# Minibinder mutations against RNA polymerase from Effusibacillus lacus

The target was RNA polymerase from Effusibacillus lacus, possibly just one domain of it.

Target sequence: MNRVNEWESLYQEYGDDVYRFLMYFIGNRNDAEDLLNETFIKVFRNLHQFDNRSGIKTWILSISRNVALDHIRKKERLKALNLVLQKEPVDDPQLPDHLLQMNERKRILYEAIQSLIPNYRIVVILRGIQEFSLAEIASILGWKESKVKITLHRAMKALREILEKEVALYGMDT

Starting binder: MTEEQKEKFEEITNEGKKSLREAKASGATRKERLQILSAYMREMISSGIDLDNLDDEQYKLLMKLMRGVRQ

Modelled complex:
Amino acid sequence: MNRVNEWESLYQEYGDDVYRFLMYFIGNRNDAEDLLNETFIKVFRNLHQFDNRSGIKTWILSISRNVALDHIRKKERLKALNLVLQKEPVDDPQLPDHLLQMNERKRILYEAIQSLIPNYRIVVILRGIQEFSLAEIASILGWKESKVKITLHRAMKALREILEKEVALYGMDT
Amino acid sequence: MTEEQKEKFEEITNEGKKSLREAKASGATRKERLQILSAYMREMISSGIDLDNLDDEQYKLLMKLMRGVRQ
Repeated sequence: MNRVNEWESLYQEYGDDVYRFLMYFIGNRNDAEDLLNETFIKVFRNLHQFDNRSGIKTWILSISRNVALDHIRKKERLKALNLVLQKEPVDDPQLPDHLLQMNERKRILYEAIQSLIPNYRIVVILRGIQEFSLAEIASILGWKESKVKITLHRAMKALREILEKEVALYGMDT
Repeated sequence: MTEEQKEKFEEITNEGKKSLREAKASGATRKERLQILSAYMREMISSGIDLDNLDDEQYKLLMKLMRGVRQ
């Protein structure tokens, strides 16, 4: 069997997973769509260099991680330099519209994840949403597994505290 | 990138956008549209265009070309 169209198959198979990661991590639909495309341009450019040391999915997610972090850094630099135009309408801090149609528990979880610092946010998404193993997360992030374990422990503690406050505030069942 | 390569890049992106629009209108699946996109990206490479060395305007054109495939 030939391997013609390998890039197209990767986009078809993993594109939704990458998009879901970017939506949870970035929190903006238009940015997530652009970053998805940037991720797969980089996959196209570099696929011939992929050496199978990590799984193909973890390799693609590592590219997406880099793309997302560069986006965040660029956005923080523009904000620090006060270069974000005031009439740029909406890098909306509010929940995107499609998430408003989710059940209330998913919306609360999404908002809580968005409030975490980037390192906590990314490990929570990779472990809790994408269900990667600790070894896979270490490969995606370029971290030692011990750092993944410690960061995840702290991130889950922070997330639990946020969620317990939200449940108490809204009177939700346990 | 040479001036000839810049002209070829713009030609390929314009033809690619038209082809993807027509394919979608004709009921092509997302996989079929991805195959069309990939063919145009390979044509860019075969024409000597370095996808690692696009300027900001060229990169935005490529991103715009890709944006419609997911829809």

All structures and binding outcomes here were predicted from computer models, and none was measured.

## M66->R

M66, in the binder's third helix, packed against target N37 and I41. After M66->R, the predicted interface was far less stable, and the starting design remained the incumbent. No reliable pose emerged, but a charged guanidinium was plausibly a poor substitute for methionine beside the hydrophobic I41.

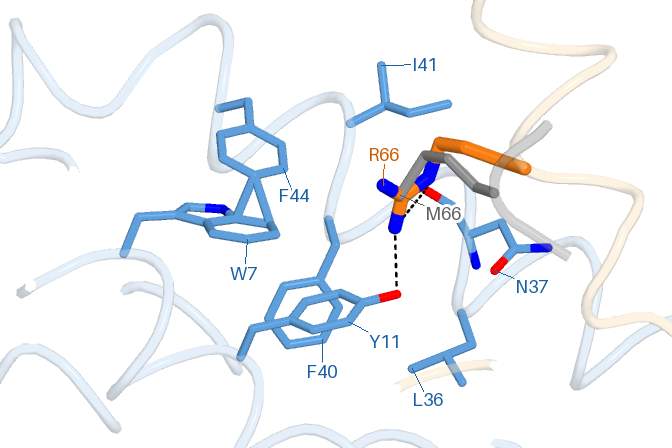
Binder M66->R near target W7, N37, I41 and F44, with the old side chain in gray, the new one in orange and target residues in blue. These views use one predicted model apiece and draw its polar contacts as dashes; a bond that most other predictions lack is treated as absent in the text.

## Q35->F and R67->F

Binder Q35, in helix 2, grazed target N5 and E8, while R67, in helix 3, formed a salt bridge with target D34. The variant with both phenylalanines was predicted to underperform the incumbent badly and was dropped. It could not be placed confidently. Greasy rings may have suited these polar surroundings poorly, though neither mutation could be blamed individually.

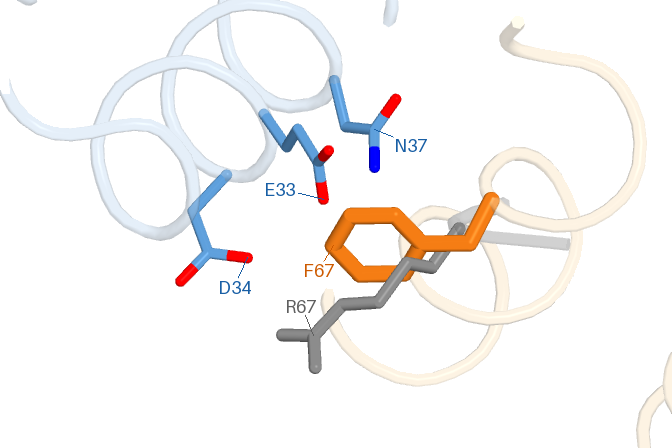
Binder R67->F with target E33, D34 and N37.

## L37->N

L37, in binder helix 2, only brushed target W7. All told, the L37->N variant was predicted to bind much more strongly, and it became the incumbent.

The asparagine made no lasting target contact, but the pose shifted. Binder R42 gained a hydrogen bond to target N5, L51 a backbone hydrogen bond to target R45, and D52 a salt bridge with target R3. Binder S38 stopped packing on target W7 and E8, and R42 left target F44. The benefit was probably indirect, with the smaller, polar side chain allowing a better seating.

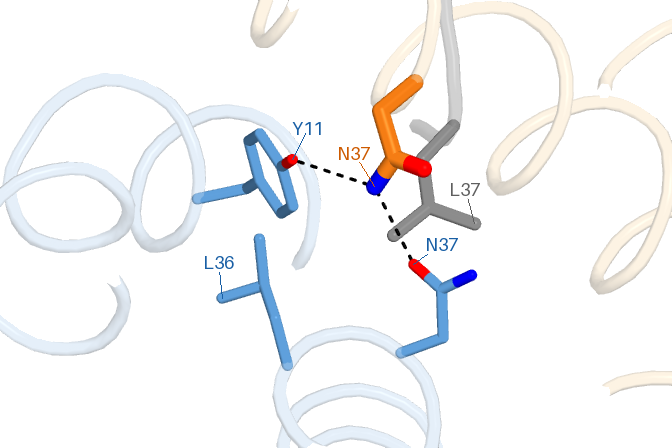
Binder L37->N with target Y11, L36 and N37, the old binder overlaid on the new pose.

## Y59->I

In the incumbent, Y59 of helix 3 packed on target R45. Introducing Y59->I severely compromised the predicted affinity, so the tyrosine stayed. There was no trustworthy pose to inspect. A flat aromatic ring can lie along an arginine side chain, which the shorter, branched isoleucine probably could not reproduce.

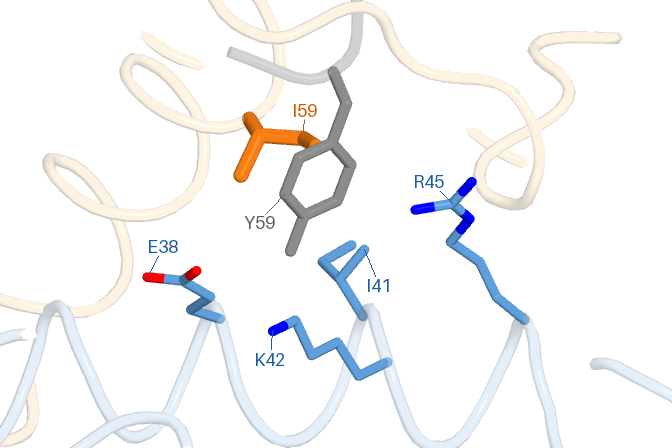
Binder Y59->I with target E38, I41, K42 and R45, the variant overlaid on the earlier pose.

## R67->Y

Binder R67 by now made only glancing contact with target D34. For R67->Y, the computed binding verdict was about neutral, and the incumbent stood. The tyrosine packed on target D34 and E38 and hydrogen-bonded to E38, while binder K24 gained a hydrogen bond to target N30. These additions brought no clear advantage, perhaps because exposed polar groups are already well satisfied by water.

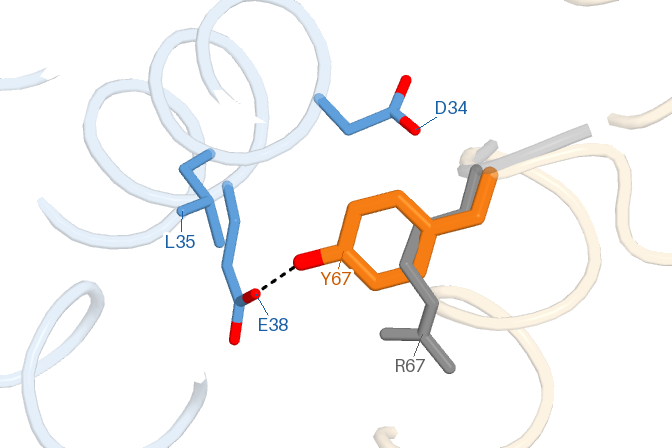
Binder R67->Y with target D34, L35 and E38.

## L34->Y

Binder L34, in helix 2, lightly touched target Y11. With L34->Y, the interface was predicted to be much less stable, and the mutation was discarded. The model gave no confident placement. Tyrosine may have been too bulky or too polar here, although leucine's light contact hardly explained so large a loss.

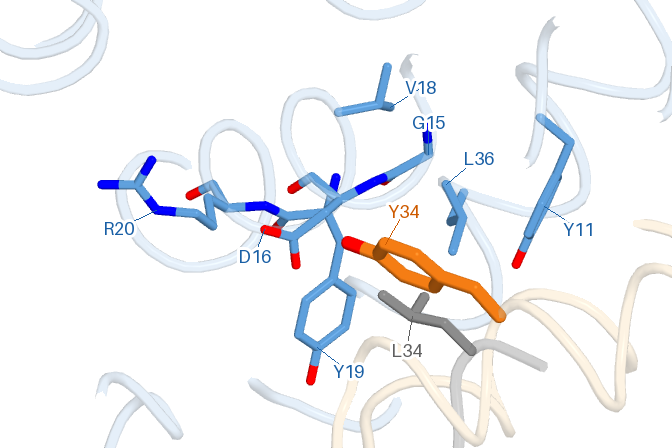
Binder L34->Y near target Y11, D16, Y19 and L36, the variant overlaid on the earlier pose.

## L51->Q

L51, in the loop between binder helices 2 and 3, packed on target F44 and hydrogen-bonded through its backbone to target R45. Carrying L51->Q, the binder fell far short of the incumbent in predicted binding, so leucine was retained.

The pose moved, leaving Q51 just grazing target R3. Binder D52 traded its salt bridge with R3 for a backbone hydrogen bond, binder L54 moved onto F44, and binder R33 paired with target E33. The likely problem was that a polar amide could not replace leucine as an anchor on F44.

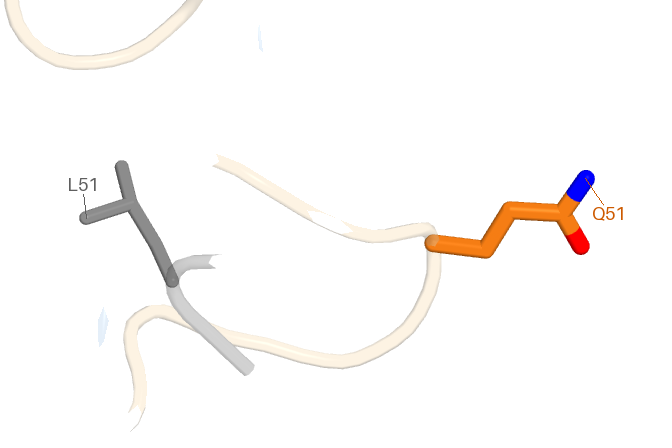
Binder L51->Q, the old binder overlaid on the new pose, with no target residue close enough to draw.

## Y59->V

This mutation returned to binder Y59, which rested against target R45. Overall, the Y59->V variant was expected to bind far more weakly and was not kept. Again no dependable pose was found. Valine, like isoleucine, lacks the ring's reach and is a mediocre helix former, and either shortcoming could have mattered.

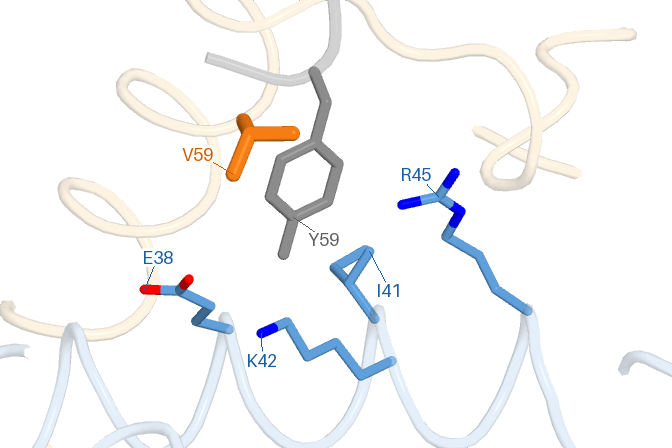
Binder Y59->V with target E38, I41, K42 and R45, the variant overlaid on the earlier pose.

## K24->R and Y59->V

Binder K24, in helix 1, had no persistent target contact, whereas Y59 lay on target R45. Together, K24->R and Y59->V sharply reduced the predicted affinity, and the incumbent was unchanged. The pose was uncertain. Since Y59->V had done similar damage alone, the pair showed only that K24->R did not rescue it.

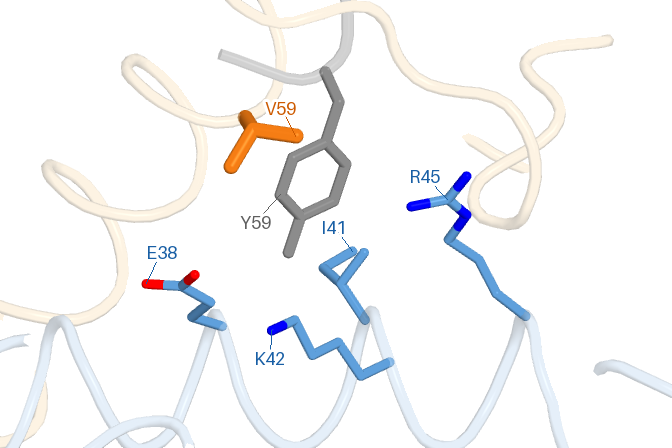
Binder Y59->V from the double mutant, overlaid on the earlier pose, with target E38, I41, K42 and R45.

## M41->V

M41, in binder helix 2, packed against target W7. The predicted verdict on M41->V was unfavorable, though less severe than the earlier losses, and methionine stayed. Valine still packed on W7 and also met target N37, so lost partners did not explain the result. Methionine's long, flexible chain may simply have fitted the indole better than a short, branched one.

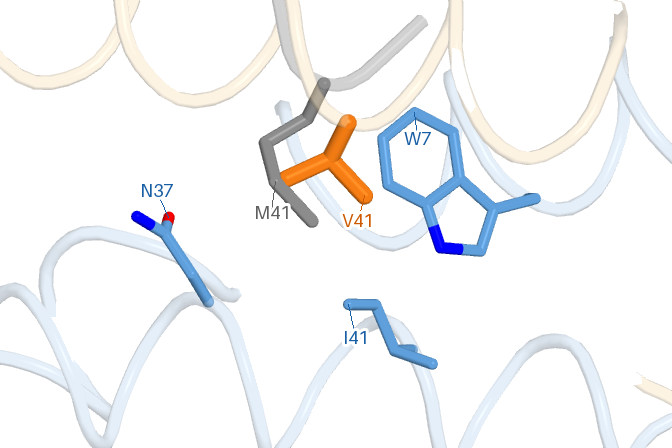
Binder M41->V with target W7, N37 and I41.

## K24->A and L34->K

Binder K24 had no stable partner on the target, and L34 sat lightly against target Y11. After K24->A and L34->K, the modelled interface was far less stable, and both were rejected.

Yet A24 brushed target R29, and K34 packed on target Y11, Q12 and D16, with a hydrogen bond to the Q12 backbone and a salt bridge to D16. Binder R21 also engaged target N30 and D34, and binder R33 paired with target E33. These contacts did not account for the loss. Alongside L34->Y, the result hinted that position 34 preferred a compact nonpolar residue, but K24->A could have contributed.

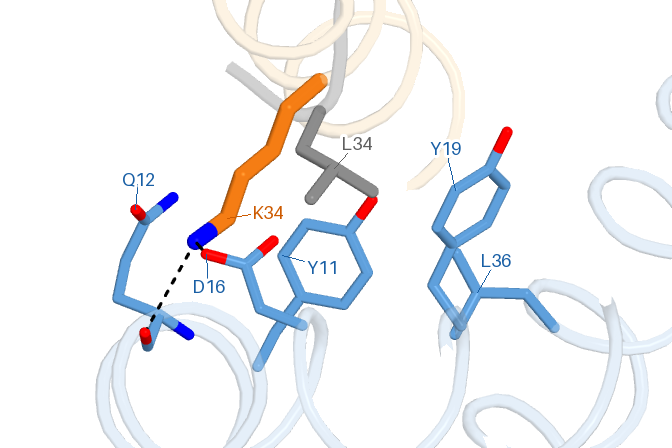
Binder L34->K with target Y11, Q12, D16, Y19 and L36.

## R33->D and Y40->M

Neither R33 nor Y40, both in binder helix 2, touched the target consistently. The R33->D and Y40->M variant trailed the incumbent by a wide margin in predicted binding and was set aside. No convincing pose was obtained, and the old contacts offered no explanation. Aspartate might have been repelled by target E33, or losing the tyrosine might have disturbed the binder's fold.

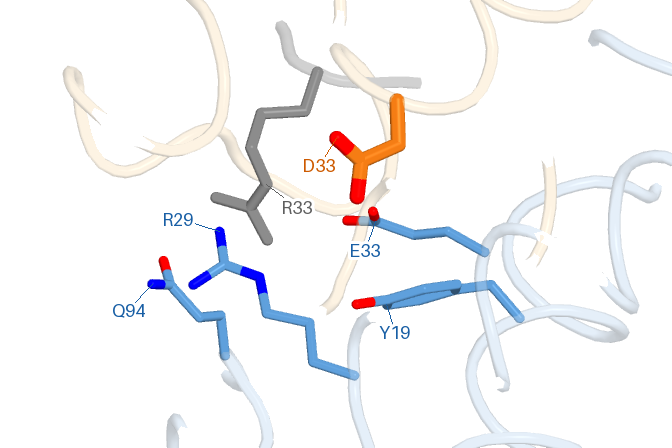
Binder R33->D with target Y19, R29, E33 and Q94, the variant overlaid on the earlier pose.

## Q35->S and N37->Q

In binder helix 2, Q35 skimmed target Q12, and N37 had no regular target contact. On balance, the Q35->S and N37->Q variant was predicted to bind much more weakly, so the incumbent held. S35 grazed target E8, and Q37 packed on target W7. Leucine at binder position 37 had also reached W7, so a longer side chain may have hindered seating, though the effect of Q35->S could not be separated.

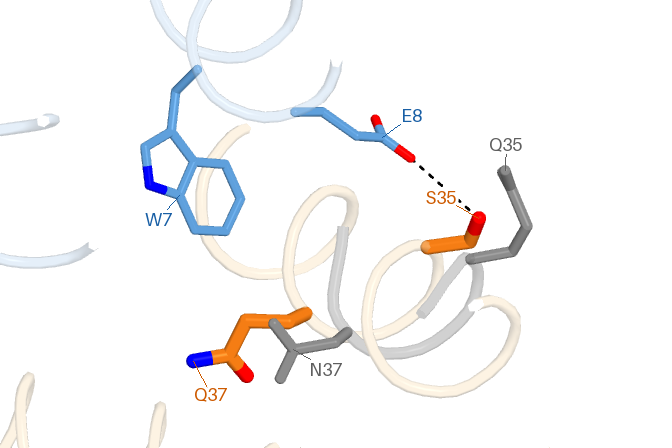
Binder N37->Q and Q35->S with target W7 and E8, the old binder overlaid on the new pose.

## M63->K and Q71->E

Binder M63, in helix 3, packed on target E38 and I41, while the C-terminal Q71 made no sustained contact. Introducing M63->K and Q71->E improved the predicted affinity, and this variant became the incumbent.

K63 kept that packing, added packing on target D34, formed salt bridges with D34 and E38, and hydrogen-bonded through its backbone to target N37. Binder R67 gained a hydrogen bond to the target N30 backbone and a salt bridge with target E33, and binder R70 packed on target L36. Lysine seemed well suited, offering a hydrocarbon stem to I41 and a positive tip to the acids. E71 remained unengaged, making M63->K the likelier contributor, although it was never tested alone.

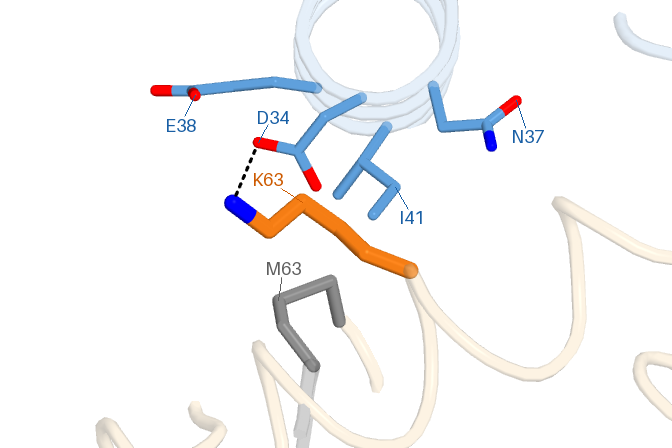
Binder M63->K with target D34, N37, E38 and I41, the old binder overlaid on the new pose.

## M41->Y and R42->L

Binder M41 now packed on target V4, W7 and F44. Its neighbor R42 packed on target V4, hydrogen-bonded to N5 and formed a salt bridge with E8. For M41->Y with R42->L, the computed verdict was strongly unfavorable, and neither was adopted.

Y41 kept methionine's partners, but L42 only packed on target M1 and V4. Binder D52 gained a backbone hydrogen bond to target R45, and M66 reached target Y11. Meanwhile, binder Y59 lost target E38, K63 its bridge to target D34, and R67 its bond to the target N30 backbone. Losing arginine's polar interactions was a plausible cause, as was the tyrosine's bulk nudging helix 3.

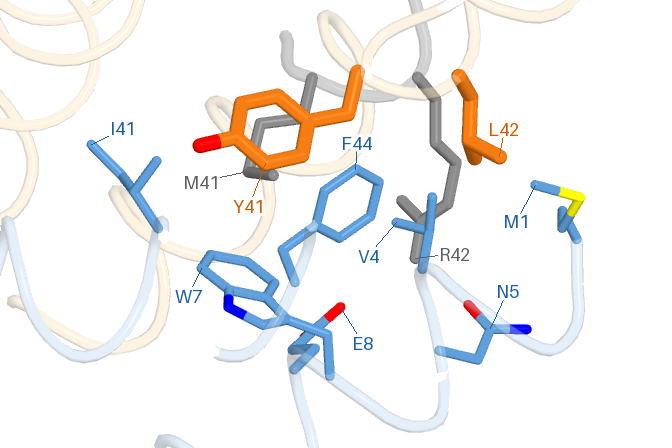
Binder M41->Y and R42->L with target M1, V4, N5, W7, E8, I41 and F44.

## The resulting design

The best design carried L37->N, M63->K and Q71->E. It had a confidently modelled interface and was predicted to bind far better than the starting binder.

Final binder: MTEEQKEKFEEITNEGKKSLREAKASGATRKERLQINSAYMREMISSGIDLDNLDDEQYKLLKKLMRGVRE

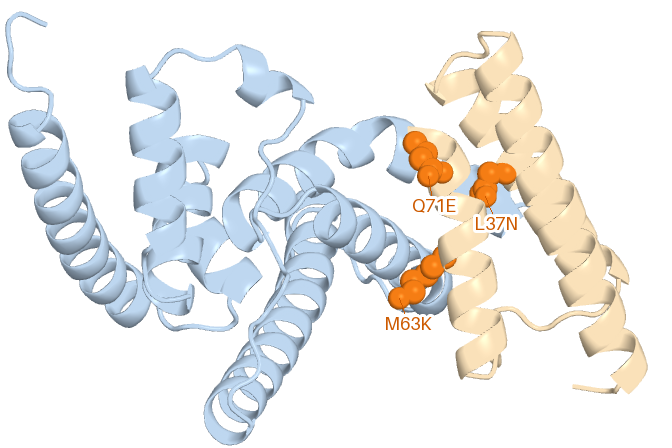
The whole final complex, with the target in pale blue, the binder in pale orange and side chains that differ from the start as orange spheres.

## What this target wanted from a binder

The predictions favored nonpolar side chains over target W7, Y11, I41 and F44: leucine at binder positions 34 and 51, and methionine at 41 and 66. They also favored tyrosine at 59 against target R45, and a short, polar asparagine at 37 that stayed off the target.

Around that core, the best model used complementary charges. Binder R30 and R70 paired with target D16, R42 with E8, K63 with D34 and E38, and R67 with E33, while binder D52 met target R3. Position 67 had also tolerated tyrosine before K63 arrived.

The predictions argued against a charge at binder position 66, a polar residue at 51, tyrosine at 34, and short, branched side chains at 41 or 59. Extra contacts alone did not guarantee better predicted binding.